Fitting a two-helix minibinder to a helix-turn-helix protein

A patch of protein surface that mixes greasy side chains with charged and polar ones poses an awkward chemical problem: a binder has to cover the former without stranding the latter away from water or a partner. Our target, a helix-turn-helix domain-containing protein from Rhodobacterales, presents such a patch across its helices and loops.

The target sequence: MTRTIRSDGLLALGRAIAEIRNSRGMSQRQFADSLGCSYTFLAKIELGVRRLDVVEFVALARAMDVEAAELLAKIQEATPLTQKILPGKHDAKP

The starting binder, 65 residues long: SNGLSKKDQDELDRKFERINVEGRRRRDALGKSGTDEEWEALVRDFERAFSEFEADVERRERAAQ

Modelled complex:
Amino acid sequence: MTRTIRSDGLLALGRAIAEIRNSRGMSQRQFADSLGCSYTFLAKIELGVRRLDVVEFVALARAMDVEAAELLAKIQEATPLTQKILPGKHDAKP
Amino acid sequence: SNGLSKKDQDELDRKFERINVEGRRRRDALGKSGTDEEWEALVRDFERAFSEFEADVERRERAAQ
Repeated sequence: MTRTIRSDGLLALGRAIAEIRNSRGMSQRQFADSLGCSYTFLAKIELGVRRLDVVEFVALARAMDVEAAELLAKIQEATPLTQKILPGKHDAKP
Repeated sequence: SNGLSKKDQDELDRKFERINVEGRRRRDALGKSGTDEEWEALVRDFERAFSEFEADVERRERAAQ
């Protein structure tokens, strides 16, 4: 199991995505269908338990038809100044 | 697309929504004051719940073949 470190930025992203989906009156299944992704993938992101790489992030923002910079700002505002670039790298175990 | 009956689809949709509602409730209850251990347990529990849900979907899809 991949070690999961709590990320305020990812939690904020998940909340922002859920707010957009709710504002459009869609279930997670409907929204995931419109985005072209699985609804368990979307659910994990909305819950804040799945990390995104930057390419996934850009693709997600584009599929949602929202400005990536505006969505990124939500992540930036929530990410603490102490956030490590490589969280848990030196603690990794086989 | 997946070959599931309406009954199966409705049952899976309700199960899926229940997982999500519980996940959001527990996440919000932890808030910013939750420990790393509590957060890890939340993640582990809901990764398992979604994996079990996916297995249920696959099982029902196979039975519908």

Every structure and verdict here comes from computation, not from measurement. Each variant is built on the current lead, the best design so far, and compared with it.

Is E54P predicted to let the binder engage the target more strongly? Prediction: no, less strongly. Glu54, on the binder's second helix, lies against target Thr40 and hydrogen-bonds to it. Proline keeps no lasting contact, and since it lacks a backbone NH, it may also disturb the helix.

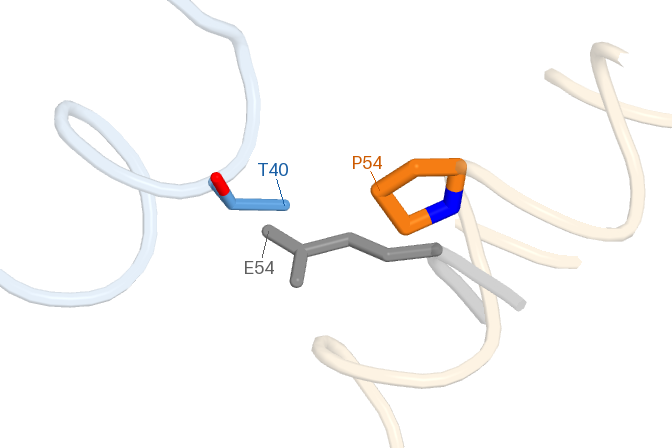
E54P beside target Thr40, with the old side chain in gray, the new one in orange and the target in blue. In every panel, a dashed line is a polar contact in that particular model; the text counts only contacts that most of the models share.

Is E54Y an upgrade? Prediction: no, a downgrade. Tyrosine preserves the hydrogen bond to target Thr40 but loses glutamate's close fit against it, while binder Phe50 slips off target Lys44. The hydrogen bond alone appears not to be enough.

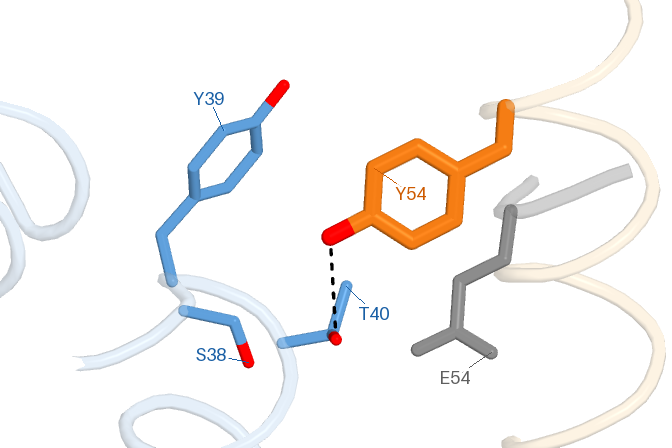
E54Y with target Ser38, Tyr39 and Thr40.

Is predicted binding lower or higher after F16L? Prediction: lower. Phe16, on the first helix, spreads its ring over target Gln28, Tyr39, Thr40 and Ala43. Leucine keeps Gln28 and picks up Arg29 but lets the other three go. It is still hydrophobic, so the missing ingredient is probably the ring's breadth.

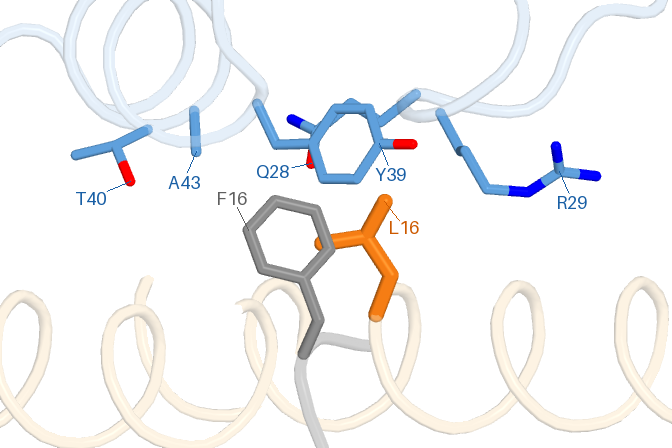
F16L with target Gln28, Arg29, Tyr39, Thr40 and Ala43.

Is the R27K variant a worse binder than the current lead? Prediction: yes, worse. Arg27, further along the first helix, rests against target Leu11 and Leu47 and hydrogen-bonds to the backbone of target Glu46. Lysine retains only Leu11. The charge is the same, which points to arginine's reach and flat guanidinium group as the useful features.

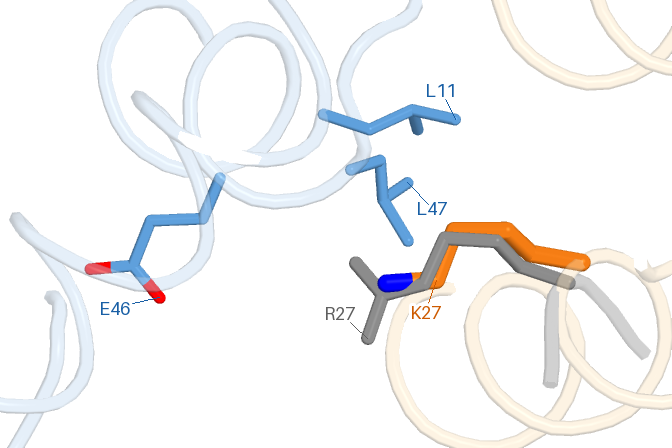
R27K with target Leu11, Glu46 and Leu47.

Should R27Y give a stronger hold on the target? Prediction: no, a far weaker one. The variant cannot be placed on the target with confidence, so there are no new contacts to inspect. A rigid ring may be unable to follow arginine's path along the two target leucines to the Glu46 backbone.

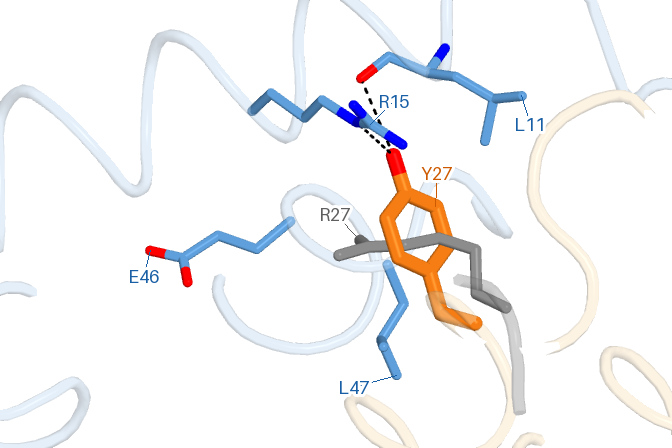
R27Y with target Leu11, Arg15, Glu46 and Leu47.

Does G3N count as an upgrade? Prediction: yes, an upgrade. Position 3 sits in the loop at the binder's N-terminus, where neither glycine nor asparagine holds on to the target. Binder Trp39 does gain a contact with target Ile5, but the contacts offer no clear explanation. G3N joins the current lead.

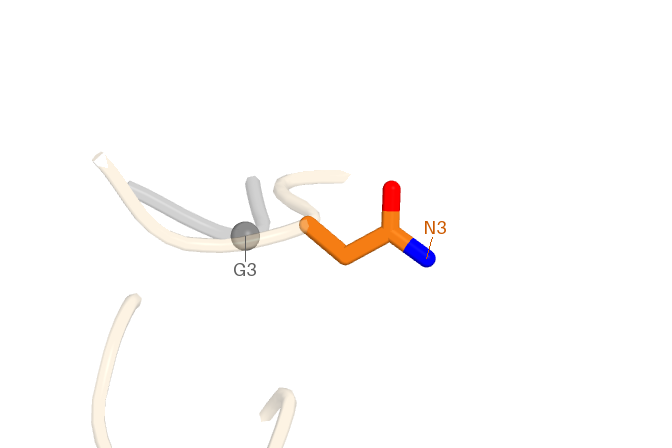
G3N, with no target residue near enough to draw.

Does N20V move predicted binding down or up? Prediction: down. Asn20, on the first helix, hydrogen-bonds to target Gln28. Valine has no polar group to offer and only grazes Gln28 and Ala43, so it seems to give up a polar partnership for very little burial.

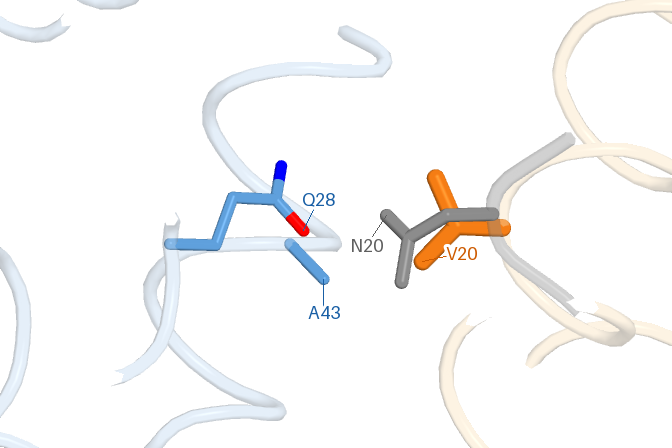
N20V with target Gln28 and Ala43.

Does the E47L variant bind worse than the current lead? Prediction: no, better. Binder Glu47, on the second helix, only brushes target Val49. Leucine settles against both Val49 and Lys44, and binder Glu54 gains a salt bridge to that lysine. This is a plausible division of labor, since lysine has a greasy stem as well as a charged tip. E47L is carried forward.

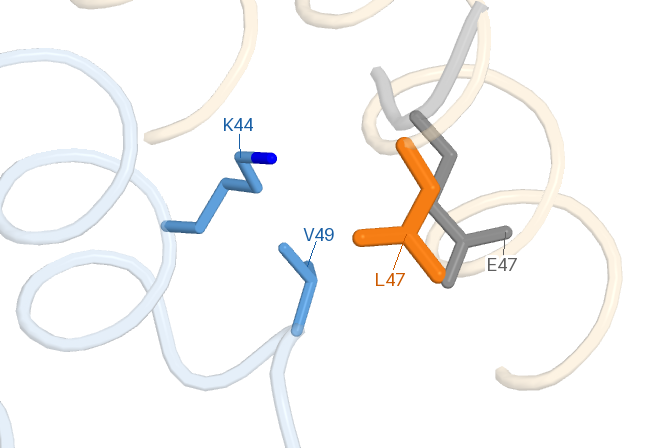
E47L with target Lys44 and Val49.

Will D13W+E40Y let the binder engage more strongly? Prediction: no, much less strongly. On the first helix, Asp13 trades its salt bridge with target Arg29 for a tryptophan lying against Arg29 and Tyr39. On the second, Glu40 gives up target Thr4 for a tyrosine that skims Ile5 and Asp91. Binder Leu47 also loses target Val49. The broken salt bridge is a reasonable suspect, but the two replacements cannot be judged separately.

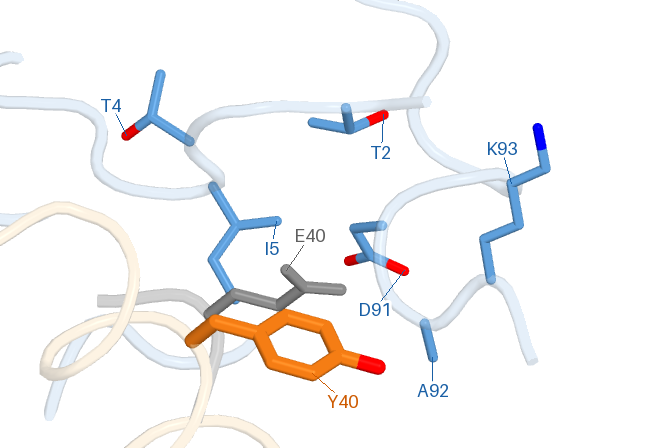
E40Y, one of the paired replacements, with target Thr2, Thr4, Ile5, Asp91, Ala92 and Lys93.

Is R24Y an upgrade? Prediction: no, a large downgrade. Arg24, on the first helix, makes only glancing contact with target Leu47. Tyrosine adds a hydrogen bond to target Glu46, and binder Arg27 adds one to the backbone of target Leu47. These gains do not explain the drop, though removing a positive charge near Glu46 might contribute.

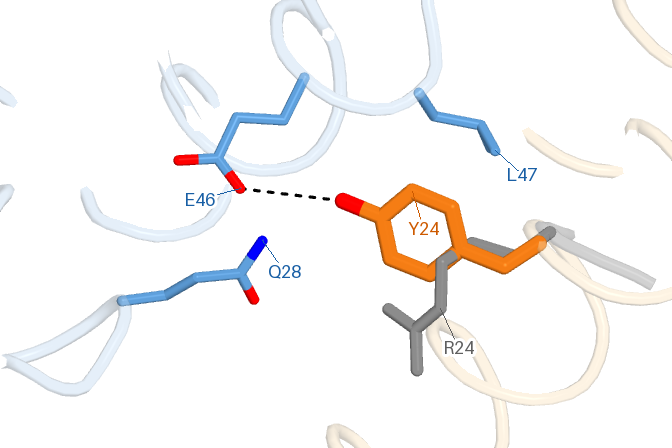
R24Y with target Gln28, Glu46 and Leu47.

With G3N and E47L in place, is predicted binding lower or higher after R27K? Prediction: far lower. Arg27 still touches target Leu11 and Leu47 and bonds to the Glu46 backbone, despite sitting near the like charge of target Arg15. With lysine, no reliable bound arrangement emerges. Again, positive charge alone seems a poor substitute for arginine's shape.

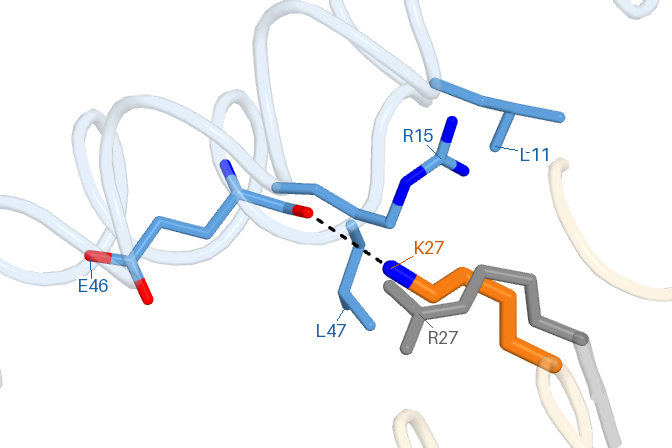
R27K with target Leu11, Arg15, Glu46 and Leu47.

Is the L42Y variant a weaker binder than the current lead? Prediction: no, it is stronger. Leu42, on the second helix, hardly reaches target Val49. Tyrosine lays its ring against Val49 and hydrogen-bonds to the backbone of target Leu47, which binder Phe50 now touches too. Tyrosine's mix of ring and hydroxyl apparently outweighs the losses: binder Arg27 lets go of target Glu46 and Leu47, and binder Gly31 loses its backbone bond to target Arg6. L42Y stays.

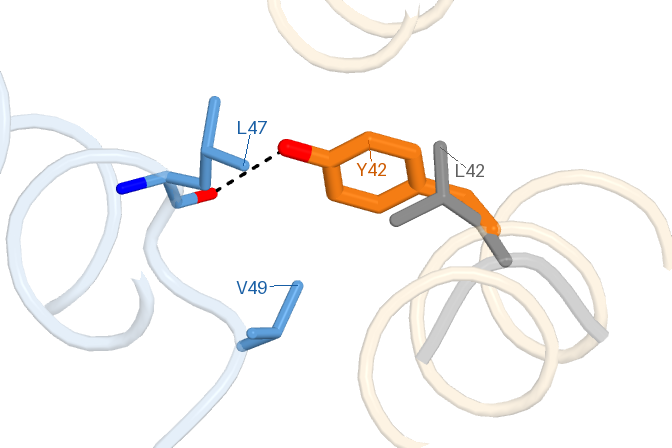
L42Y with target Leu47 and Val49.

Is W39Y+F46T expected to strengthen the binder's grip? Prediction: yes, it grips more strongly. Both positions are on the second helix. Binder Trp39 touches only target Leu11 at this stage, whereas tyrosine reaches Thr4 and Arg6 as well. Phe46 merely grazes target Val49, while threonine sits against it. The backbones of binder Leu30, Gly34 and Thr35, around the turn between the helices, also gain hydrogen bonds to target Arg6. Smaller side chains may let this end nestle closer, though neither replacement can take the credit alone. Both enter the current lead.

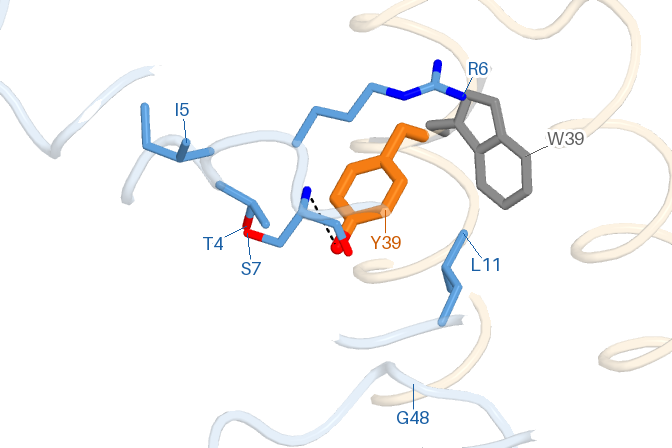
W39Y, one of the paired replacements, with target Thr4, Ile5, Arg6, Ser7, Leu11 and Gly48.

Is R48K an upgrade? Prediction: no, more of a sidegrade. Neither side chain at this second-helix position makes lasting contact with the target, and the charge is unchanged. Binder Leu30 loses its backbone bond to target Arg6 at little apparent cost. The current lead keeps Arg48.

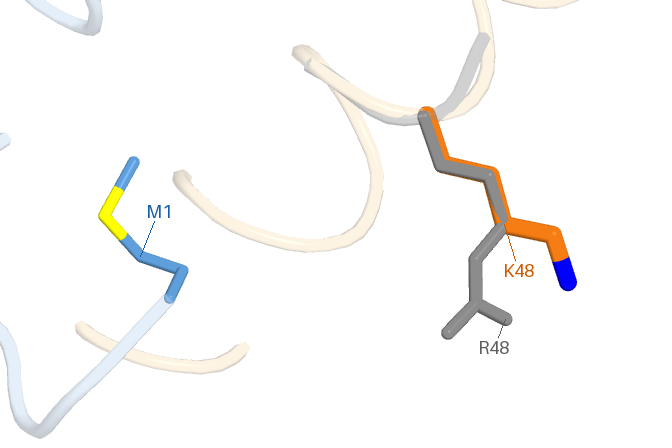
R48K with target Met1.

Is predicted binding lower or higher after F53V? Prediction: lower. Phe53, on the second helix, covers target Tyr39 and Thr40, and valine seems too short to reach either. Binder Phe16 also loses target Gln28 and Ala43, suggesting that the two rings support each other. A new hydrogen bond from binder Asn20 to target Tyr39 does not make up the difference.

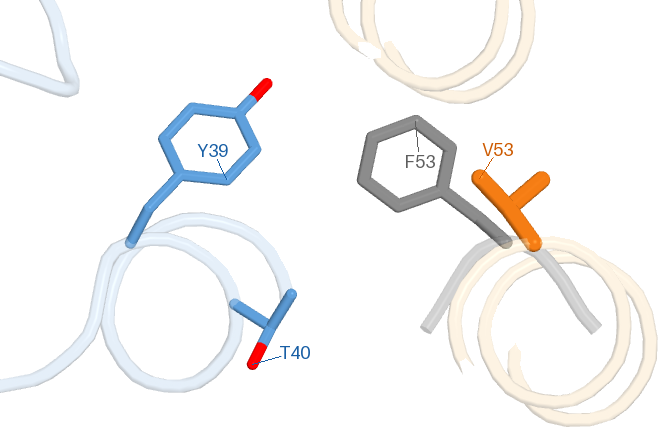
F53V with target Tyr39 and Thr40.

Does the F50D variant bind worse than the current lead? Prediction: yes, far worse. Phe50 extends from the second helix onto target Ala43, Lys44 and Leu47. With aspartate, the modelled complex is too uncertain to read. A short, charged side chain presumably leaves this mostly hydrocarbon surface uncovered, even with a lysine nearby as a possible partner.

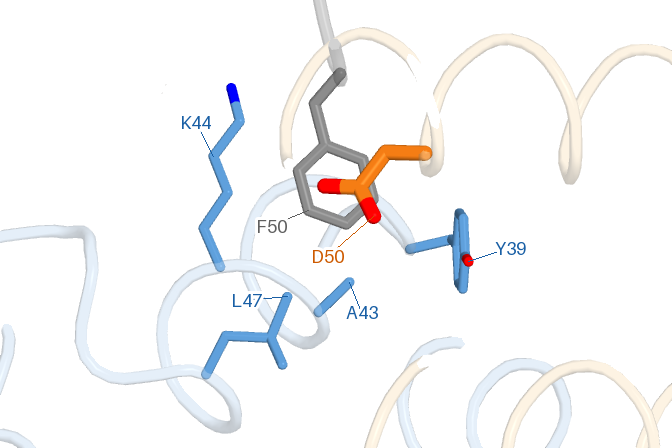
F50D with target Tyr39, Ala43, Lys44 and Leu47.

Will N20Q let the binder engage more strongly? Prediction: no, about as strongly. Glutamine is one carbon longer than asparagine and keeps the hydrogen bond to target Gln28, although binder Phe16 loses touch with that residue. Set beside N20V, this suggests that the amide matters more than its exact reach. Asn20 remains.

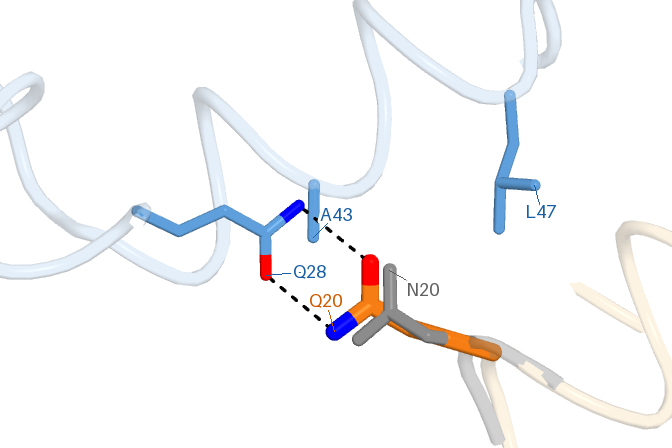
N20Q with target Gln28, Ala43 and Leu47.

Is E40M an upgrade? Prediction: no, essentially a sidegrade. Binder Glu40 now only skims target Thr2, Arg3 and Thr4. Methionine lies along Thr4, Ile5 and Arg6, and binder Asp36 gains a salt bridge to Arg6. The extra contacts bring no clear benefit, perhaps because the target's N-terminal loop is flexible. Glu40 is kept.

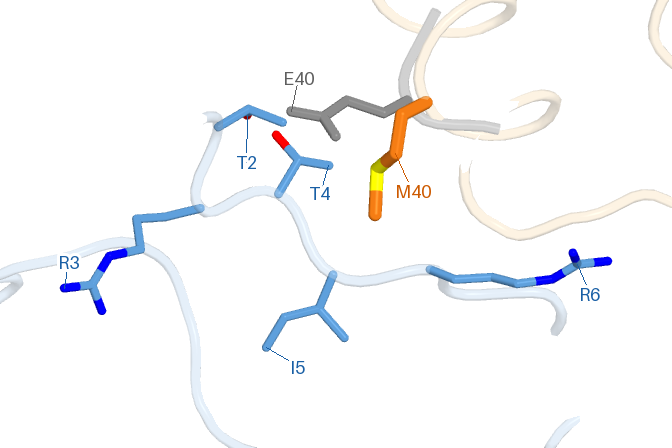
E40M with target Thr2, Arg3, Thr4, Ile5 and Arg6.

The best design overall carries G3N+W39Y+L42Y+F46T+E47L. It is predicted to bind far better than the starting binder, and its interface is modelled with confidence.

The final sequence: SNNLSKKDQDELDRKFERINVEGRRRRDALGKSGTDEEYEAYVRDTLRAFSEFEADVERRERAAQ

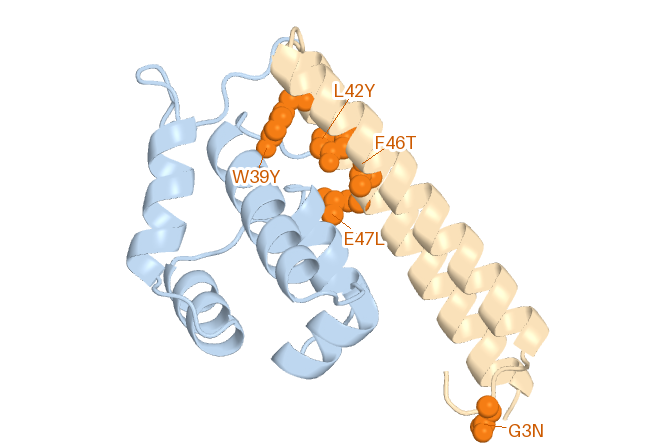
The final complex, with the target in pale blue, the binder in pale orange and side chains that differ from the start as orange spheres.

So what does this target want? The predictions favor broad hydrophobic cover over the target helix bearing Tyr39, Thr40, Ala43, Lys44 and Leu47, supplied by phenylalanines at binder positions 16, 50 and 53. Around target Val49, they favor leucine at binder position 47 and tyrosine at 42, which also bonds to the target backbone. Binder Tyr39 and Thr46 are favored as a pair, in a model where the binder's turn offers its backbone to target Arg6. Asn3 is favored too, for unclear reasons.

Among the polar positions, the predictions favor arginine at 27 against target Leu11, an amide at 20 for target Gln28, and glutamate at 54 for target Thr40 and Lys44. The salt bridge from binder Asp13 to target Arg29 looks worth keeping, though it is never tested alone. Positions 40 and 48 tolerate methionine and lysine respectively.

The predictions argue against shrinking the three phenylalanines, putting aspartate at 50, or using valine at 20, tyrosine at 24, lysine or tyrosine at 27, and proline or tyrosine at 54. They also caution against chasing contacts for their own sake, since a new contact can accompany a better, an unchanged or a much worse predicted fit.